# Mutating a minibinder against a gamma-glutamylcyclotransferase family protein

Our target was a gamma-glutamylcyclotransferase family protein.

Target sequence: MTNADYLFVYGTLKRGFCNHHWLGGARYISAAKTVKDFALYTIEYPFLCHTPALYPVFGEVYQISASELARADELEQHPDDYCREVIEVLLEDGTPLMAWAYFHPRPQGRLLTEGVFTAGA

Starting binder: QTEREEELRRIKNALKRLARKAHKSMEQVLEVLERMDVTGEEREALRRKVEEVFAKFGLPVSQ

Predicted complex (target, then binder):
């Protein structure tokens, strides 16, 4: 059963990053990583891609309302630009959880060698 | 939908990302648009879209 109450963020929506405020009052649940392997490409902000499947991607899970998800959709320009899908993630304590994540079919920039986006050029 | 129309859509999306995700000012975004390989009519349409985004979300015009 898909749970629309959770969002996995891996880029500029993370705590301490420039777009975090778009999550509003969403409740931080845990740091997390994806169960499946994906790819991150980056310029000043990252693109999560299904291929090549290289590594788990690290990020954070938030519990969000329908209105908070709609606000994130506005930032990500879903579905015209980024497209969200439900994926399985593992929380820090090993708990599996189904969460929304934003993917992009046409990434730009440098392919990261590991699934961690950090601030910087 | 023509190949050109898809390219313009991708350009529009990239300009909107510069504004909203990368926090570039309108001047910076319009400078990027000026260097793109688009016709004068296309550039005017894209410029109006950029201005609409900045106005809608109260984003900075400069710096």
């Amino acid at each position: 059963m898909t749970n629309a109450d959770y969002l996995f963020v891996y880029g500029t929506l993370k705590r301490g990053f420039c777009n975090h405020h778009w999550l509003g009052g969403a409740r931080y649940i845990s740091a997390a990583k994806t169960v499946k392997d994906f790819a991150l490409y980056t310029i000043e902000y990252p693109f999560l891609c299904h291929t090549p499947a290289l590594y788990p991607v690290f990020g954070e899970v938030y519990q969000i309302s329908a209105s908070e998800l709609a606000r994130a959709d506005e930032l990500e320009q879903h579905p015209d630009d980024y497209c969200r899908e439900v994926i399985e993630v593992l929380l820090e304590d090993g708990t599996p959880l189904m969460a929304w994540a934003y993917f992009h079919p046409r990434p730009q920039g440098r392919l990261l060698t590991e699934g961690v986006f950090t601030a910087g050029a | 939908q023509t190949e050109r129309e898809e390219e313009l859509r991708r350009i529009k999306n990239a300009l909107k990302r510069l504004a909203r995700k990368a926090h570039k000012s309108m001047e910076q975004v319009l400078e990027v648009l000026e260097r793109m390989d688009v016709t004068g009519e296309e550039r005017e349409a894209l410029r109006r879209k950029v201005e609409e985004v900045f106005a809608k979300f109260g984003l900075p015009v400069s710096q």

Every structure here was predicted, and every binding outcome was computed from those models rather than measured.

## Trial 1: R10→K and H23→K

We began with two mutations. Binder R10, on helix 1, lay against the similarly charged target R106, while binder H23, in the following loop, touched target C18 and hydrogen-bonded to N19.

Predicted binding was greatly reduced, so the starting design remained the running best. The variant could not be placed reliably on the target. Losing the histidine's contacts may have mattered, but the pair could not separate the two effects.

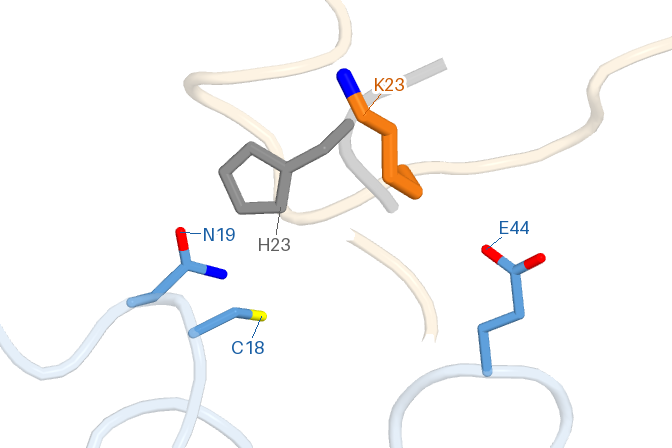
H23→K near target C18, N19 and E44, with the old side chain gray, the new one orange and target residues blue. Dashes in these pictures mark polar contacts in a single prediction; some don't hold up in repeat predictions, and the text doesn't count them.

## Trial 2: R9→K and K21→S

Binder R9 hydrogen-bonded to the backbone of target D80. Binder K21 was busier: it rested against target Y45, L75 and Y82, formed a salt bridge with E76, and hydrogen-bonded to Y82 and, through its backbone, N19.

The modelled interface deteriorated sharply, leaving no dependable arrangement. A plausible reason was that serine is too short to reach the lysine's side-chain partners, though R9→K could have contributed.

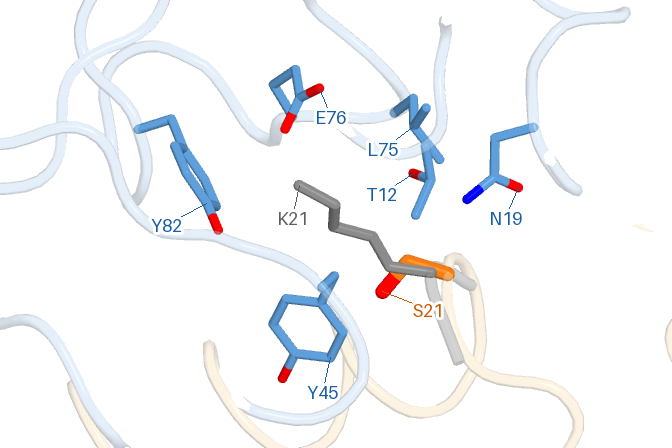
K21→S, overlaid on the earlier design's pose, among target N19, Y45, L75, E76 and Y82.

## Trial 3: A22→R

Binder A22, at the end of helix 1, sat against target Y45. Here its methyl group gave way to a long, charged side chain.

The predicted effect was strongly negative, and no trustworthy complex emerged. Arginine might have paired with nearby target E44, but there was probably too little room for it.

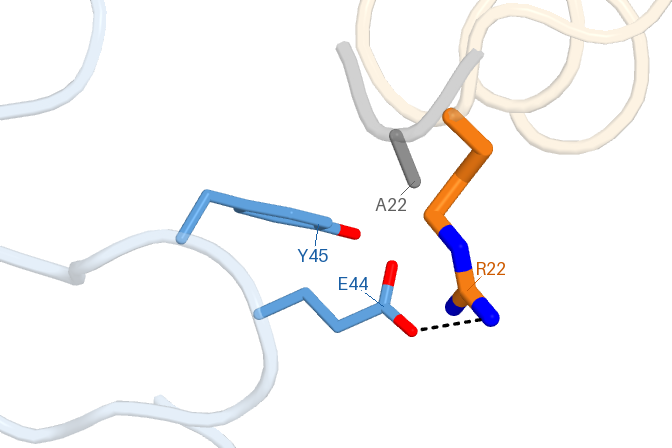
A22→R beside target E44 and Y45.

## Trial 4: K16→F and K24→R

Binder K16, on helix 1, lay along target Q77 and hydrogen-bonded to it. In the loop, binder K24 formed a salt bridge with target E44.

Predicted binding improved, and this became the running best. F16 still touched Q77, without the hydrogen bond, and R24 kept the salt bridge. Binder A22 gained contact with target E44, while binder R20 lost a hydrogen bond to the target E74 backbone. The ring may have given Q77 a broader surface, or arginine may have paired better with E44; neither mutation was tested alone.

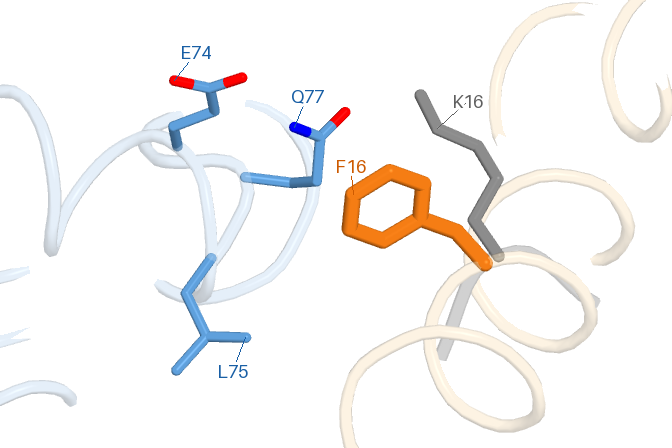
K16→F near target E74, L75 and Q77.

## Trial 5: A22→R

Arginine returned at binder position 22, now in a design whose alanine touched both target E44 and Y45.

This variant was expected to be a much weaker binder, and its placement was uncertain. Seeing the same result in two backgrounds suggested that the site itself was cramped.

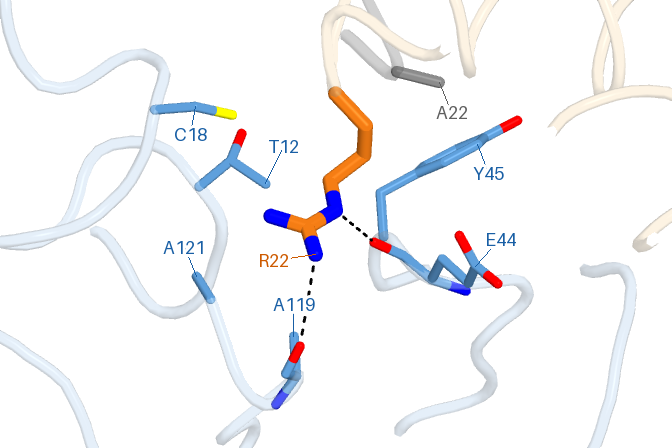
A22→R with target T12, C18, E44 and Y45.

## Trial 6: F16→Y

Binder F16 leaned on target Q77. What did adding a single hydroxyl to its ring do?

The modelled interaction got stronger, and Y16 joined R24 in the running best. Tyrosine kept the contact and added hydrogen bonds to target Q77 and the E74 backbone, while binder R20 gained a salt bridge with E74. A ring with a polar tip apparently suited this polar patch.

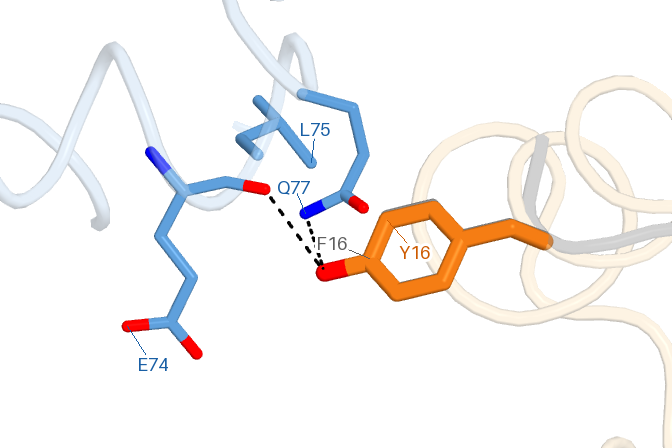
F16→Y beside target E74, L75 and Q77.

## Trial 7: R17→M

Binder R17, on helix 1, nestled against target Y45, F47 and D81, with a hydrogen bond to Y45 and a salt bridge to D81. Methionine offered a flexible but neutral chain.

Predicted binding fell steeply, with no convincing docked structure. The site likely needed arginine's flat, charged end, which can both lie against aromatic rings and pair with a carboxylate.

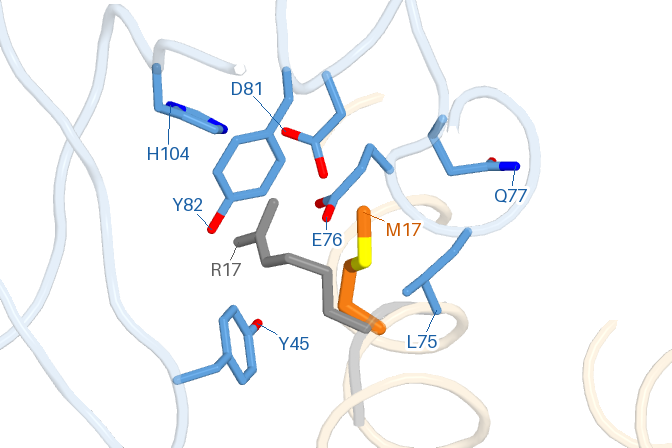
R17→M among target Y45, D81, Y82 and H104.

## Trial 8: Y16→E and L18→G

Binder Y16 touched target Q77 and hydrogen-bonded to it and to the E74 backbone. Binder L18 only grazed target E44 and Y45.

The modelled interface deteriorated. E16 still touched Q77 but made neither hydrogen bond, and G18 just brushed Y45. Binder R20 regained its bond to the E74 backbone but left target W22. Glutamate may have been unwelcome near acidic target residues, and glycine may have loosened helix 1.

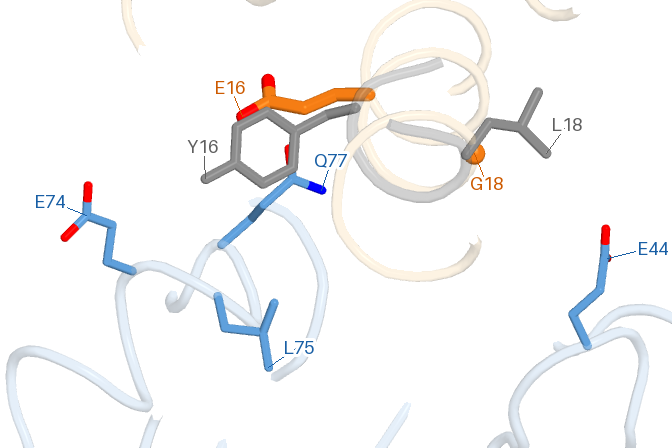
Y16→E and L18→G with target E44, E74, L75 and Q77.

## Trial 9: R20→G

Binder R20, late in helix 1, rested on target W22 and formed a salt bridge with E74. Glycine removed that side chain altogether.

The predicted effect was negative. G20 made only glancing contact with target N19 and L75. Binder Y16 lost its hydrogen bonds, and binder K21 traded its hydrogen bond to target Y82 for simple contact. Leaving W22 uncovered, perhaps with a more flexible helix, was a likely cause.

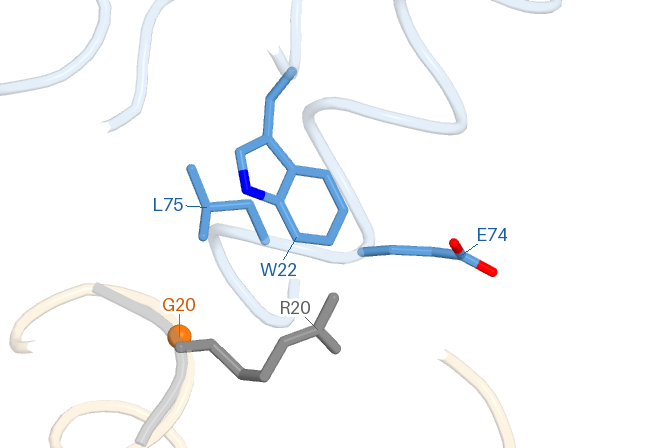
R20→G near target W22, E74 and L75.

## Trial 10: R9→K and R10→N

Earlier in helix 1, binder R9 hydrogen-bonded to the target D80 backbone, and binder R10 sat against target R106, positive beside positive.

Predicted binding was essentially unchanged, and the mutations were not kept. K9 scarcely reached D80, while N10 touched R106 and hydrogen-bonded to it. Either a loss and a gain cancelled, or neither position mattered much. That tolerance pointed toward H23→K and K21→S as the likelier culprits in trials 1 and 2.

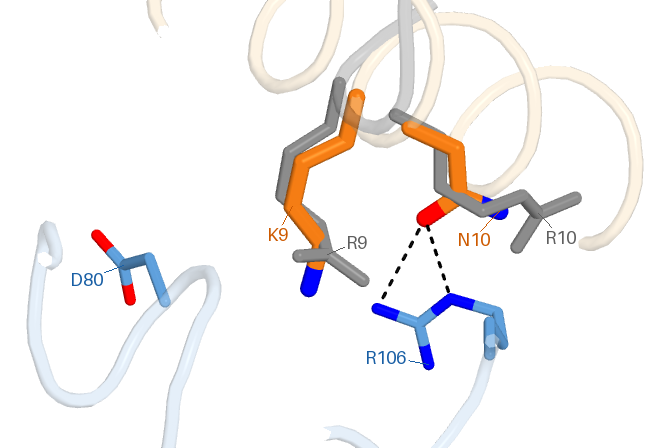
R9→K and R10→N with target D80 and R106.

## Trial 11: A22→V

Binder A22, against target E44 and Y45, now became valine, which is uncharged and only modestly larger.

The modelled interaction got far weaker, and the binder found no reliable position. With both valine and arginine faring poorly, size looked like the common problem, though valine is also less suited to helices.

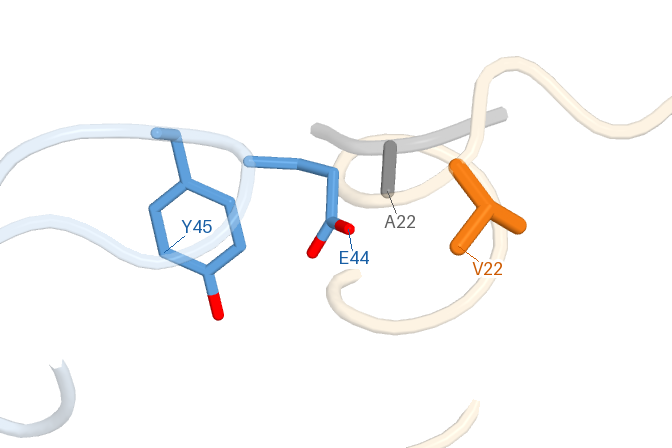
A22→V beside target E44 and Y45.

## Trial 12: N13→D and L18→I

Binder N13, on helix 1, hydrogen-bonded to the target D80 backbone and touched D81. Binder L18 lay at the fringe of target E44 and Y45.

The pair greatly reduced predicted binding and left no credible complex to inspect. Aspartate cannot donate asparagine's hydrogen bond and may have repelled the two target aspartates. Isoleucine, branched near the backbone, could also have disturbed the helix.

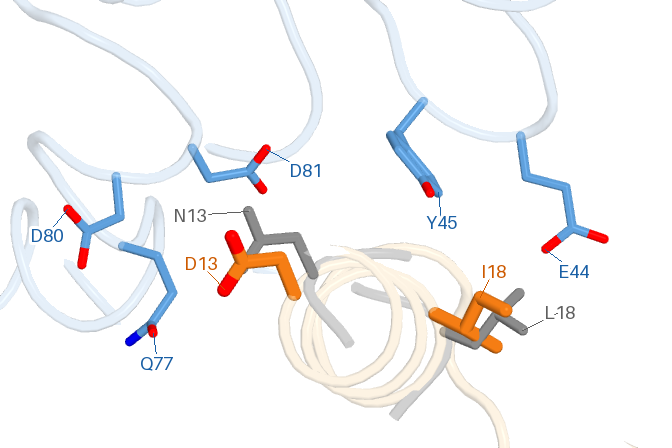
N13→D and L18→I with target E44, Y45, D80 and D81.

## Trial 13: N13→K and L18→I

What about the opposite charge? Lysine replaced binder N13 beside target D80 and D81, and isoleucine again replaced the peripheral binder L18.

Once more the predicted effect was strongly negative, with the binding geometry unresolved. Position 13 may have needed a short, neutral amide. However, both variants carried L18→I, which alone could have explained both results.

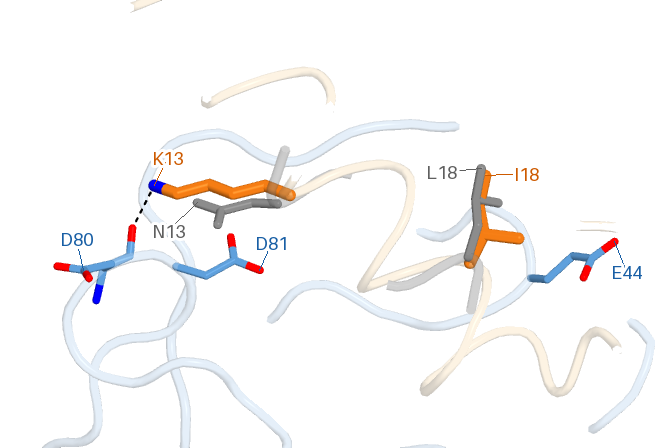
N13→K and L18→I with target E44, D80 and D81.

## Trial 14: R17→F and F57→R

Binder R17 engaged target Y45, F47 and D81, while binder F57, on helix 3, touched target E74. These mutations exchanged their side chains.

The result was expected to be a far weaker binder, and it could not be docked with any certainty. Like methionine, phenylalanine could not replace the salt bridge to D81 or the hydrogen bond to Y45. That probably mattered, although the share of F57→R remained unknown.

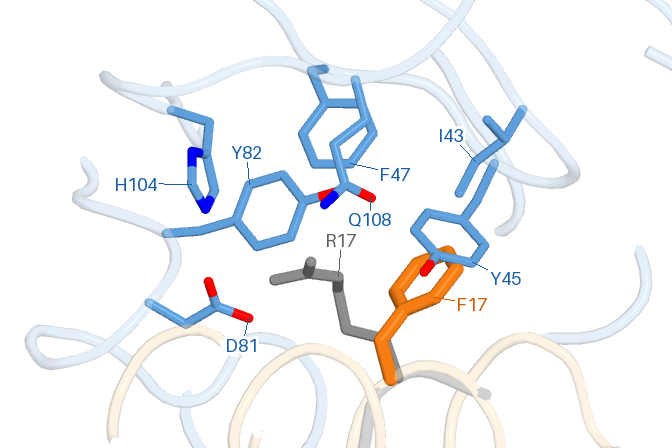
R17→F, overlaid on the earlier design's pose, among target Y45, F47, D81 and Q108.

## Trial 15: K21→L

Binder K21 lay against target Y45 and L75, with a salt bridge to E76 and hydrogen bonds to Y82 and, by its backbone, N19. Leucine offered a purely nonpolar side chain.

The modelled interface deteriorated severely. L21 still touched Y45 and L75, but its polar contacts were gone. Binder R20 also lost its salt bridge with target E74, while binder R9 settled against target D80. Nonpolar contact alone apparently could not stand in for lysine's charged tip.

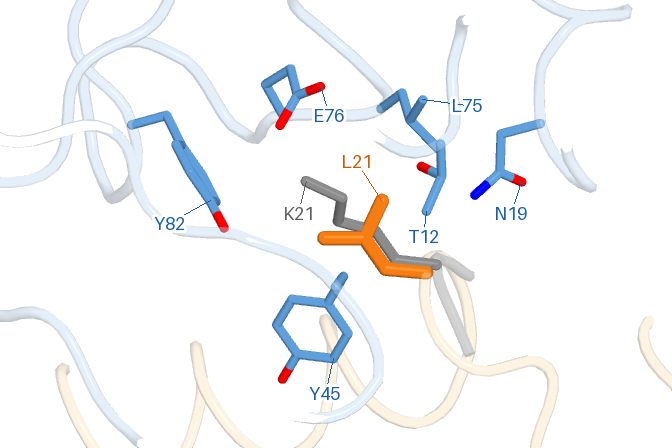
K21→L among target N19, Y45, L75, E76 and Y82.

## Trial 16: R20→L

Next door, binder R20 touched target W22 and paired with E74. Here too, leucine replaced a charged side chain.

Predicted binding improved, making this the running best. L20 lay against target W22 and Q77, and binder F57 also reached W22. New salt bridges joined binder K12 to target D80 and binder K56 to target E74, although Y16 lost its hydrogen bonds. Together with the glycine result, this suggested that position 20 needed bulk against W22 more than it needed charge.

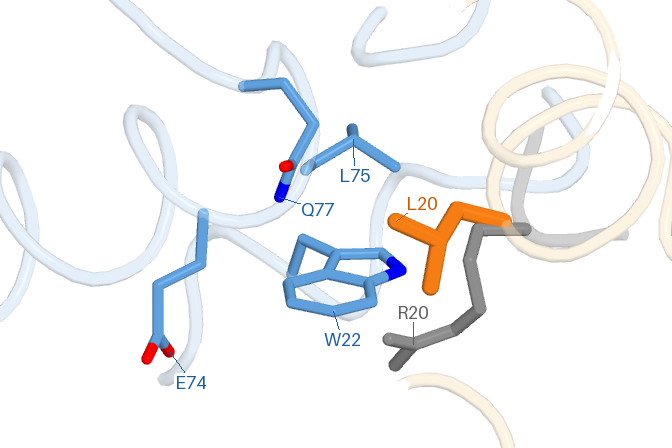
R20→L near target W22, E74, L75 and Q77.

## The final design and its lessons

The overall best came from trial 16. It carried K16→Y, R20→L and K24→R, and was expected to be a much stronger binder than the start, with a confidently modelled interface.

Final binder: QTEREEELRRIKNALYRLALKAHRSMEQVLEVLERMDVTGEEREALRRKVEEVFAKFGLPVSQ

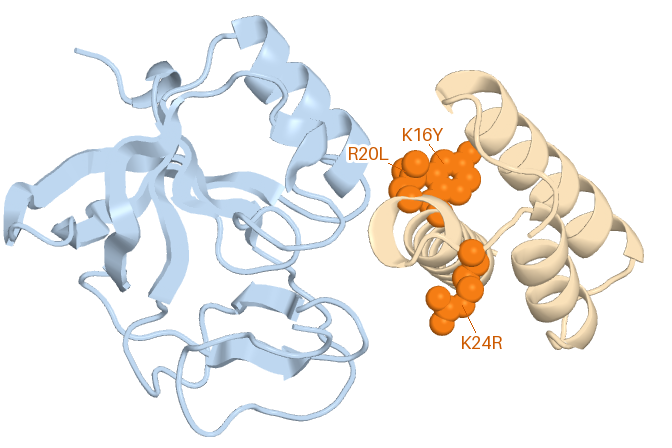
The final complex, with the target pale blue, the binder pale orange and side chains that differ from the start as orange spheres.

So what did this target want? The predictions favored a helix carrying two positive anchors: binder R17 against target Y45, F47 and D81, and binder K21 reaching target E76 and Y82. Around them, they favored a small alanine at binder position 22 against target Y45, leucine at 20 against target W22, and tyrosine at 16 along target Q77.

With less certainty, since these changed only in pairs, they favored keeping binder N13 by target D80 and D81, H23 by target C18 and N19, a positive residue at 24 for target E44, and F57 by target W22 and E74. Binder positions 9 and 10 appeared more forgiving.

The predictions argued against nonpolar replacements for either anchor, larger side chains at 22 and glycine at 20, and more tentatively against a charge at 13, glutamate at 16, and glycine or isoleucine at 18.